The target was the UBX domain of human UBX domain-containing protein 11.

Target sequence: PAPPLSMLRIKSENGEQAFLLMMQPDNTIGDVRALLAQARVMDASAFEIFSTFPPTLYQDDTLTLQAAGLVPKAALLL

Starting minibinder sequence: SEEEEAADAIANAYSKLKVEVLKIEELGEKDGYHFYFLTLRVNGEIKTAKLIIYPAKDAALLLFNNELEIADEMSPAQLRTIIRKVKRQFLDQ

Co-folded model of the target and the binder:
Amino acid sequence: PAPPLSMLRIKSENGEQAFLLMMQPDNTIGDVRALLAQARVMDASAFEIFSTFPPTLYQDDTLTLQAAGLVPKAALLL
Amino acid sequence: SEEEEAADAIANAYSKLKVEVLKIEELGEKDGYHFYFLTLRVNGEIKTAKLIIYPAKDAALLLFNNELEIADEMSPAQLRTIIRKVKRQFLDQ
């Protein structure tokens, strides 16, 4: 069988946008950040990626989704 | 795989959220990212979304503006089905 995927549900800072990502377990936080940057189009402002339970700030762009505990699904905030 | 697609179709048939892709418009390509504008029918209502596919990492992102309930209810099977449809129409190998 194929490797599992990860579906991430991410909400923007003001709650107006929702991002649904389909990713591979060996993709990284950096891959998530890059894809979000493309979706936000021309938005140069910095953003942080975090979760609330457990409270975690995802600053290590080399961390895989598998290692971060974000497979097979997770909900994140910007 | 055919097995994954069949399983997704079964899951989608039993889903409370009924999603149909009505139209796919190509918006362009930049740095290996492919951009699409989707018109969907969701539980009988017309909705729009943007989709980004990044083949290099086998990754994709679907964006909804002001439709948080749809985003919260969309299943992995439904998301895979949308991505698969777009890939087959515009990116198939």

All structures and binding effects described here were computed, and none was measured.

## Trial 1: position 33

Mutating tyrosine 33 to glutamine, in the binder's second strand, was predicted to impair binding. The tyrosine had rested against Leu35 and Gln38 on a target helix, whereas glutamine only grazed them. Binder Tyr54 picked up a contact with target Leu35, but apparently could not make up for the missing aromatic ring. The starting design remained the parent sequence.

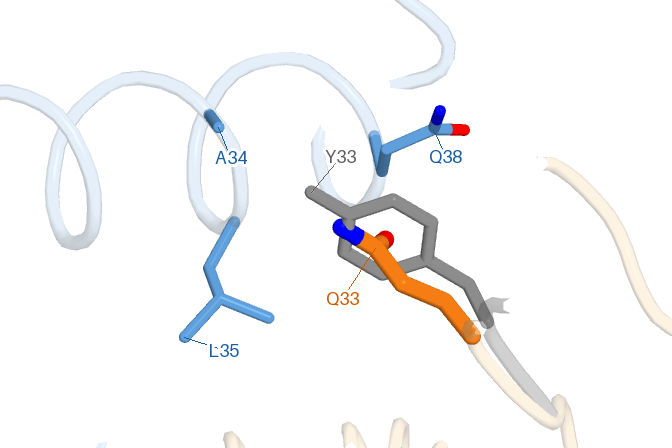
Tyrosine 33 (gray) to glutamine (orange), with target Ala34, Leu35 and Gln38 (blue). Here and below, any dashes link polar atoms that lie close in one sampled model; only those that persist from model to model count as bonds in the text.

## Trial 2: position 13

Changing alanine 13 to leucine, in the binder's first helix, left predicted binding about the same. Neither side chain made lasting contact with the target, so the added hydrophobic surface probably had nothing to cover. Binder Ser1 and Glu4 gained contacts at the target's N-terminus, with no evident benefit. The mutation was dropped.

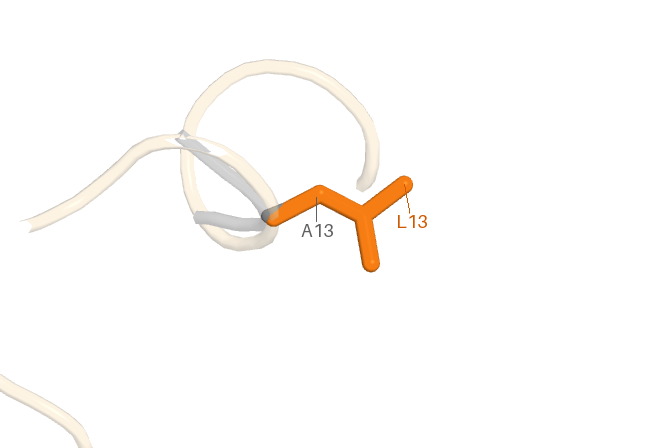
Alanine 13 to leucine, with no target residue near enough to show.

## Trial 3: positions 60 and 61

Two mutations in the binder's fourth strand, alanine 60 to tyrosine and leucine 61 to methionine, together had little predicted effect and were not kept. Tyr60 preserved the backbone hydrogen bond with target Met22 and added packing against it. Met61 still lay among target Phe19, Leu21, Leu35 and Leu36 but no longer reached Ala39. Gains and losses may have cancelled.

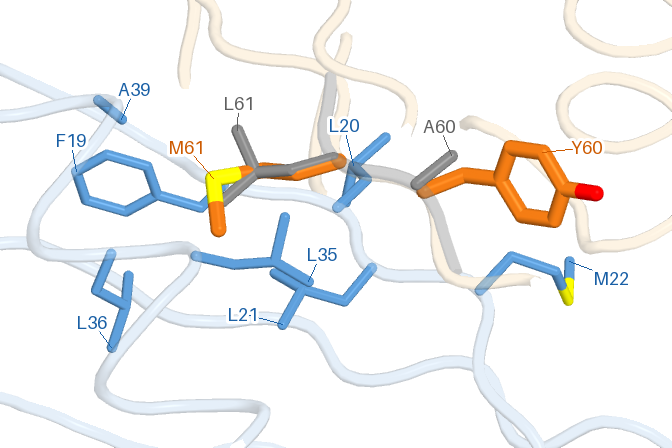
Alanine 60 to tyrosine and leucine 61 to methionine, with target Phe19, Leu21, Met22 and Leu35.

## Trial 4: position 57

Predicted binding hardly moved when lysine 57, in a binder loop, was mutated to threonine. The backbone hydrogen bond to target Asn27 survived, while the salt bridge and packing with target Asp31 disappeared. That charge pair seemed dispensable, as is common where water competes for charged groups. The parent sequence kept its lysine.

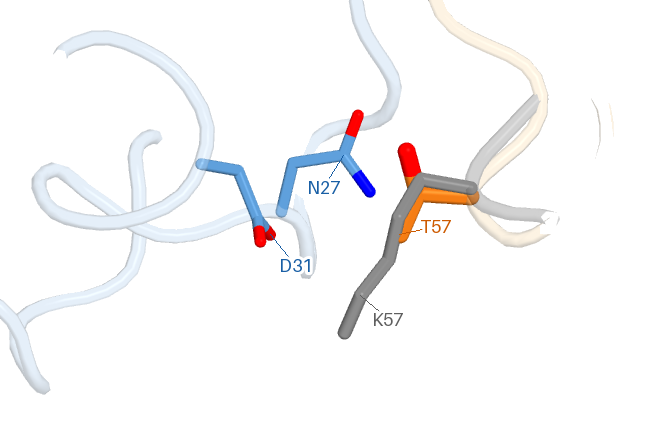
Lysine 57 to threonine, beside target Asn27 and Asp31.

## Trial 5: positions 60 and 74

Alanine 60 to methionine, paired with methionine 74 to glutamine, was predicted to be roughly neutral. Met60 added packing against target Met22. In the loop after the binder's second helix, Gln74 gave up contacts with target Arg9 and Leu20 and hydrogen-bonded to target Lys73 instead. Contacts seemed to be redistributed without net gain, and neither mutation was retained.

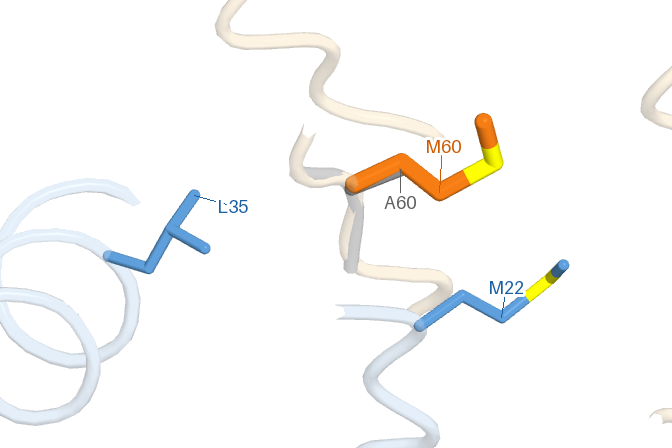
Alanine 60 to methionine, with target Met22 and Leu35.

## Trial 6: position 80

In the binder's third helix, arginine 80 to tyrosine made no appreciable difference to predicted binding. Arginine had lain against target Leu5 and Met22, while tyrosine reached only Leu5. Binder Leu79 and Ile83 also covered Met22, which may explain the tolerance. Arginine stayed.

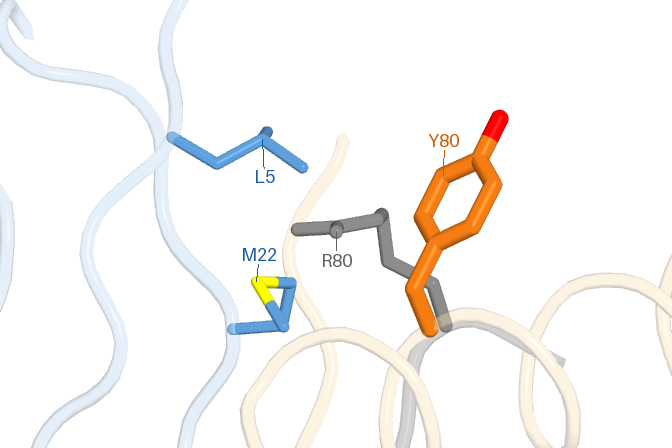
Arginine 80 to tyrosine, near target Leu5 and Met22.

## Trial 7: position 61

Leucine 61 to tyrosine was predicted to impair binding and was rejected. Leucine had occupied a hydrophobic patch formed by target Phe19, Leu21, Leu35, Leu36 and Ala39. Tyrosine hydrogen-bonded to the backbone of Leu35 and Ala39 but lost Leu36, and binder Phe35 and Ile52 lost contacts with the same target helix. The larger ring probably disturbed the surrounding packing by more than its hydrogen bonds repaid.

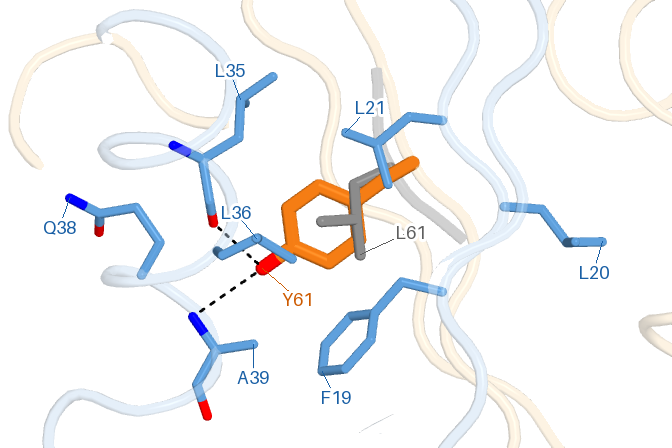
Leucine 61 to tyrosine, among target Phe19, Leu21, Leu35, Leu36 and Ala39.

## Trial 8: position 79

With leucine 79 mutated to methionine in the binder's third helix, predicted binding held steady. The flexible, similarly hydrophobic side chain kept contact with target Met7, Leu20 and Met22 and also reached Leu21. Possibly offsetting this, binder Phe64 lost its packing with target Leu20, as did binder Arg80 with Met22. The parent sequence was unchanged.

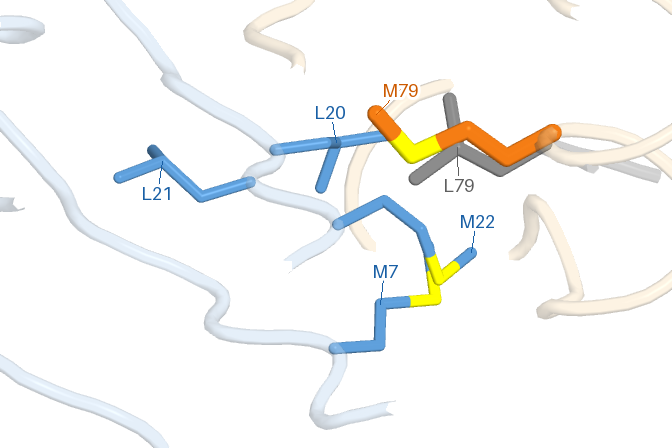
Leucine 79 to methionine, with target Met7, Leu20, Leu21 and Met22.

## Trial 9: position 64

Impaired binding was predicted for phenylalanine 64 to leucine, in the binder's fourth strand. Leucine kept both the backbone hydrogen bond with target Ala18 and the contact with target Leu20. However, binder Leu68 and Ala71 lost their packing against those two residues, respectively. The ring may therefore have helped seat the binder's second helix. Phenylalanine was retained.

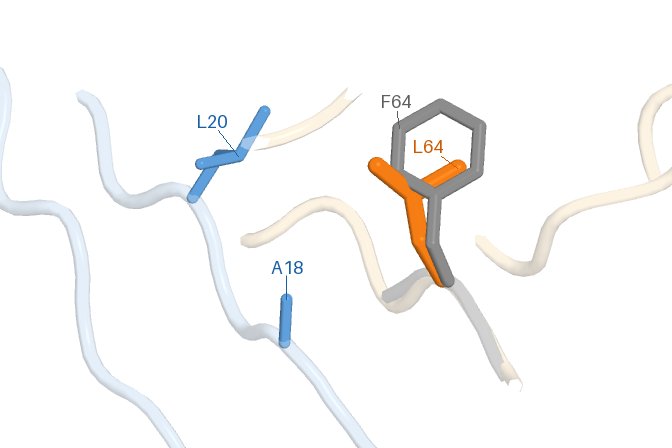
Phenylalanine 64 to leucine, beside target Ala18 and Leu20.

## Trial 10: positions 19 and 73

Valine 19 to isoleucine and glutamate 73 to alanine together left predicted binding essentially unchanged. Position 19, in the binder's first strand, had no persistent target contact with either side chain. Glu73, in its second helix, had only brushed target Arg9, so alanine presumably removed little. Neither mutation was carried forward.

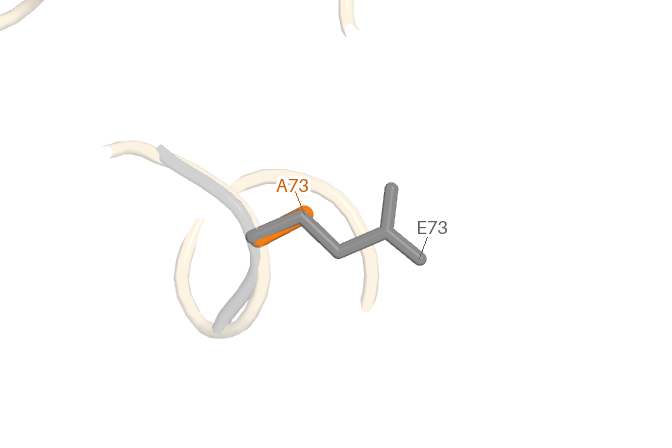
Glutamate 73 to alanine, with no target residue close enough to appear.

## Trial 11: positions 60 and 83

Combining alanine 60 to tryptophan with isoleucine 83 to methionine was predicted to impair binding, and both were discarded. Trp60 gained packing against target Met22, but positions 80 and 83 in the binder's third helix lost theirs. The bulky indole may have crowded that helix, or methionine may have fitted less well than isoleucine. The trial could not separate these explanations.

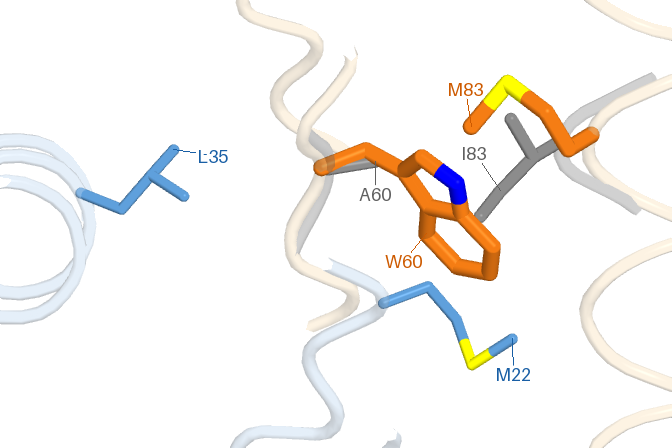
Alanine 60 to tryptophan and isoleucine 83 to methionine, with target Met22 and Leu35.

## Trial 12: position 79

Leucine 79 to valine probably impaired predicted binding and was not adopted. Valine still touched target Met7 and Met22 but fell short of Leu20, which also lost its contacts with binder Phe64 and Ala71. Since methionine had been tolerated, this position appeared to need a hydrophobic side chain long enough to reach Leu20.

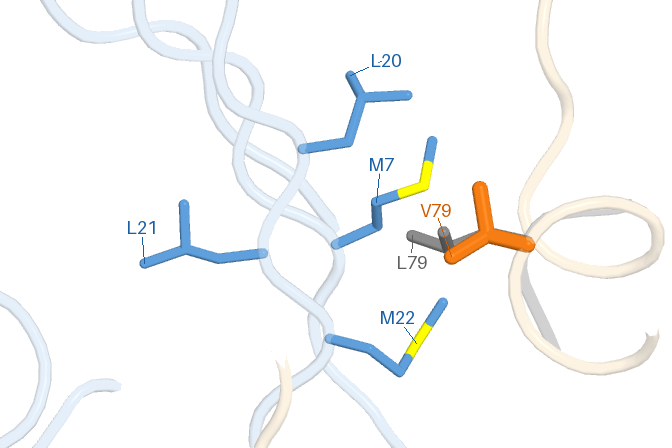
Leucine 79 to valine, with target Met7, Leu20, Leu21 and Met22.

## Trial 13: positions 72 and 74

Aspartate 72 to glutamate, together with methionine 74 to tryptophan, was predicted to improve binding, and both entered the parent sequence. Each position kept its backbone hydrogen bond to target Arg9, and Trp74 lay against target Leu20 as methionine had. Glu72, in the binder's second helix, lacked aspartate's salt bridge to target Lys11. The contacts did not explain the improvement, and neither mutation could be credited alone.

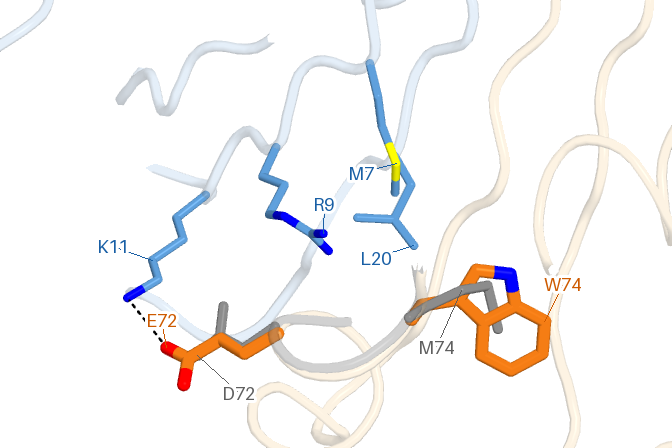
Aspartate 72 to glutamate and methionine 74 to tryptophan, with target Met7, Arg9, Lys11 and Leu20.

## Trial 14: positions 58 and 74

Aspartate 58 to asparagine and the reversion of tryptophan 74 to methionine gave about the same predicted binding as the new parent sequence, which stayed in place. Asn58, at the start of the binder's fourth strand, lost a side-chain hydrogen bond to target Gln24 but kept the backbone bond and packing. Met74 made the same contacts as tryptophan, suggesting that the large ring was not essential.

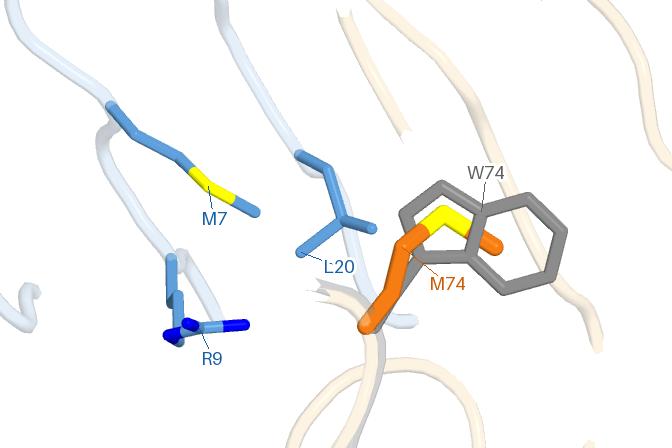
Tryptophan 74 to methionine, near target Met7, Arg9 and Leu20.

## Trial 15: positions 59 and 74

Alanine 59 to glutamine, accompanied by tryptophan 74 to methionine, was predicted to impair binding. In the binder's fourth strand, Gln59 still touched target Met23 and added a hydrogen bond to target Asn27. However, binder Lys57 lost its backbone bond to Asn27, and binder Phe35 and Ile52 each lost a contact with the target helix. Because the reversion had been tolerated in the previous pairing, glutamine was the likelier cause. Both mutations were set aside.

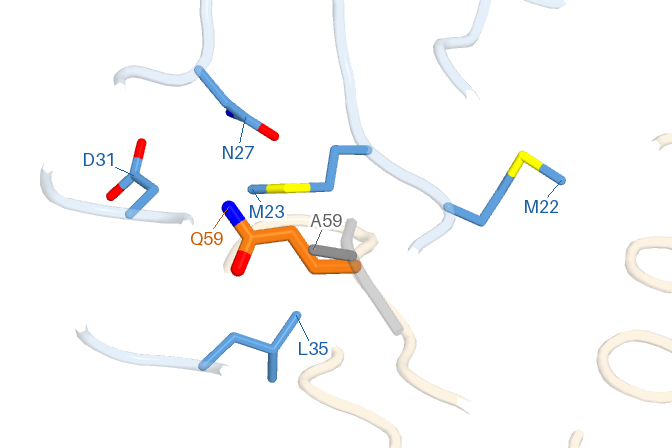
Alanine 59 to glutamine, with target Met23, Asn27, Asp31 and Leu35.

## Trial 16: position 63

Improved binding was predicted for leucine 63 to asparagine, in the binder's fourth strand, and it joined the parent sequence. Leucine had touched target Gln17 and Phe19, while asparagine touched only Phe19. Binder Ala71 regained contact with target Leu20, and binder Glu72 lost its backbone bond to target Arg9. A polar side chain may have suited a partly exposed site, but the contacts offered no clear explanation.

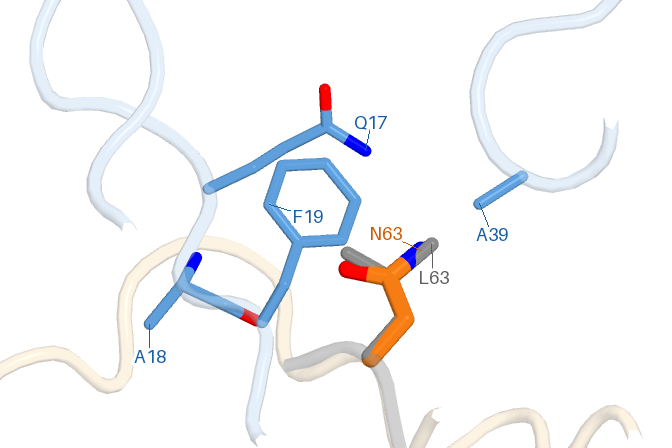
Leucine 63 to asparagine, with target Gln17, Ala18, Phe19 and Ala39.

## Trial 17: position 68

Shortening leucine 68 to valine, in the binder's second helix, had little effect on predicted binding. Valine kept contact with target Lys11 and Ala18 and exchanged Gly15 for Glu16 and Gln17. This part of the target seemed to accommodate either aliphatic side chain, and leucine remained.

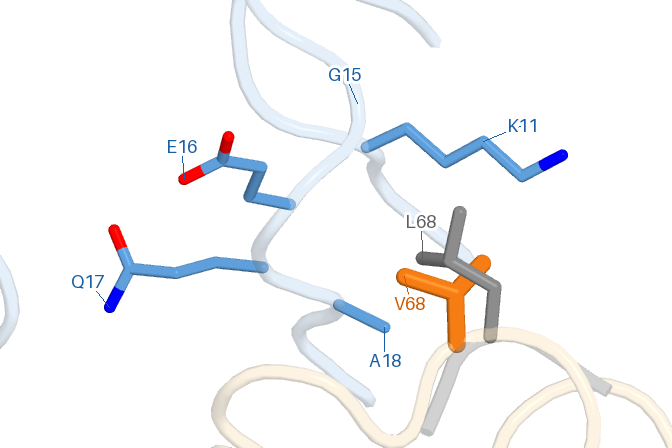
Leucine 68 to valine, with target Lys11 and Gly15 through Ala18.

## Trial 18: positions 58 and 74

Aspartate 58 to asparagine and tryptophan 74 to methionine, now in a parent sequence containing Asn63, were predicted to improve binding slightly and were kept. As before, Asn58 lost the side-chain hydrogen bond to target Gln24, and Met74 preserved the contacts with target Arg9 and Leu20. This time binder Glu72 recovered its backbone bond to Arg9, which may explain why a previously neutral pair helped in a different background.

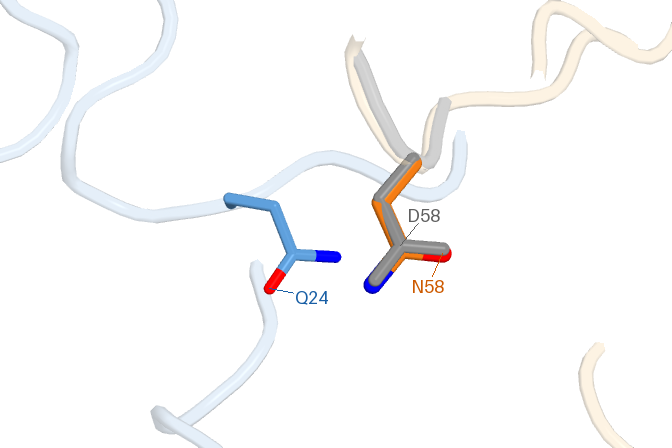
Aspartate 58 to asparagine, beside target Gln24.

## The final design and what the target favored

The best design came from trial 18 and carried aspartate 58 to asparagine, leucine 63 to asparagine and aspartate 72 to glutamate. It was predicted to bind far better than the starting design, with a confidently modelled interface in which binder Glu72 formed a salt bridge to target Lys11.

Final sequence: SEEEEAADAIANAYSKLKVEVLKIEELGEKDGYHFYFLTLRVNGEIKTAKLIIYPAKNAALLNFNNELEIAEEMSPAQLRTIIRKVKRQFLDQ

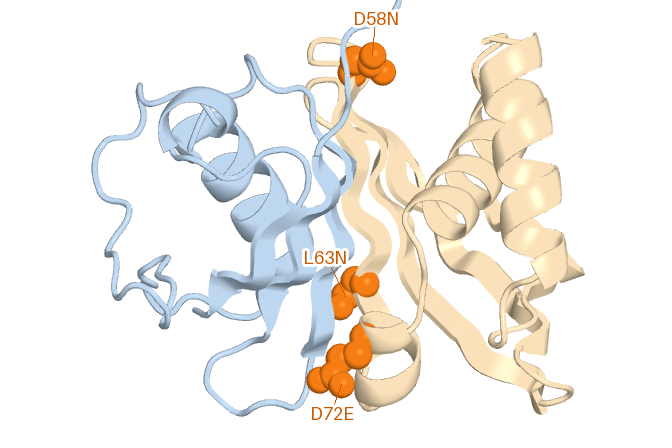
The final complex, with the target pale blue, the binder pale orange and side chains that differ from the start as orange spheres.

The predictions favored a binder strand paired with the target's own, with backbone hydrogen bonds from binder positions 60, 62 and 64 to target Met22, Leu20 and Ala18. Against the target helix, they favored an aromatic residue at binder position 33 and leucine at 61, where methionine was tolerated in one pairing. Around target Leu20, they favored phenylalanine at binder position 64, leucine or methionine at 79, and methionine or tryptophan at 74. Asparagine was preferred to leucine at 63, while Asn58 and Glu72 were supported only in combination with other mutations.

The changes to avoid, according to the predictions, were removing the ring at binder position 33 or 64, placing tyrosine at 61 and probably shortening the side chain at 79. Glutamine at 59 was also suspect, as was tryptophan at 60 combined with methionine at 83. New hydrogen bonds did not improve predicted binding when the neighboring packing was lost along the way.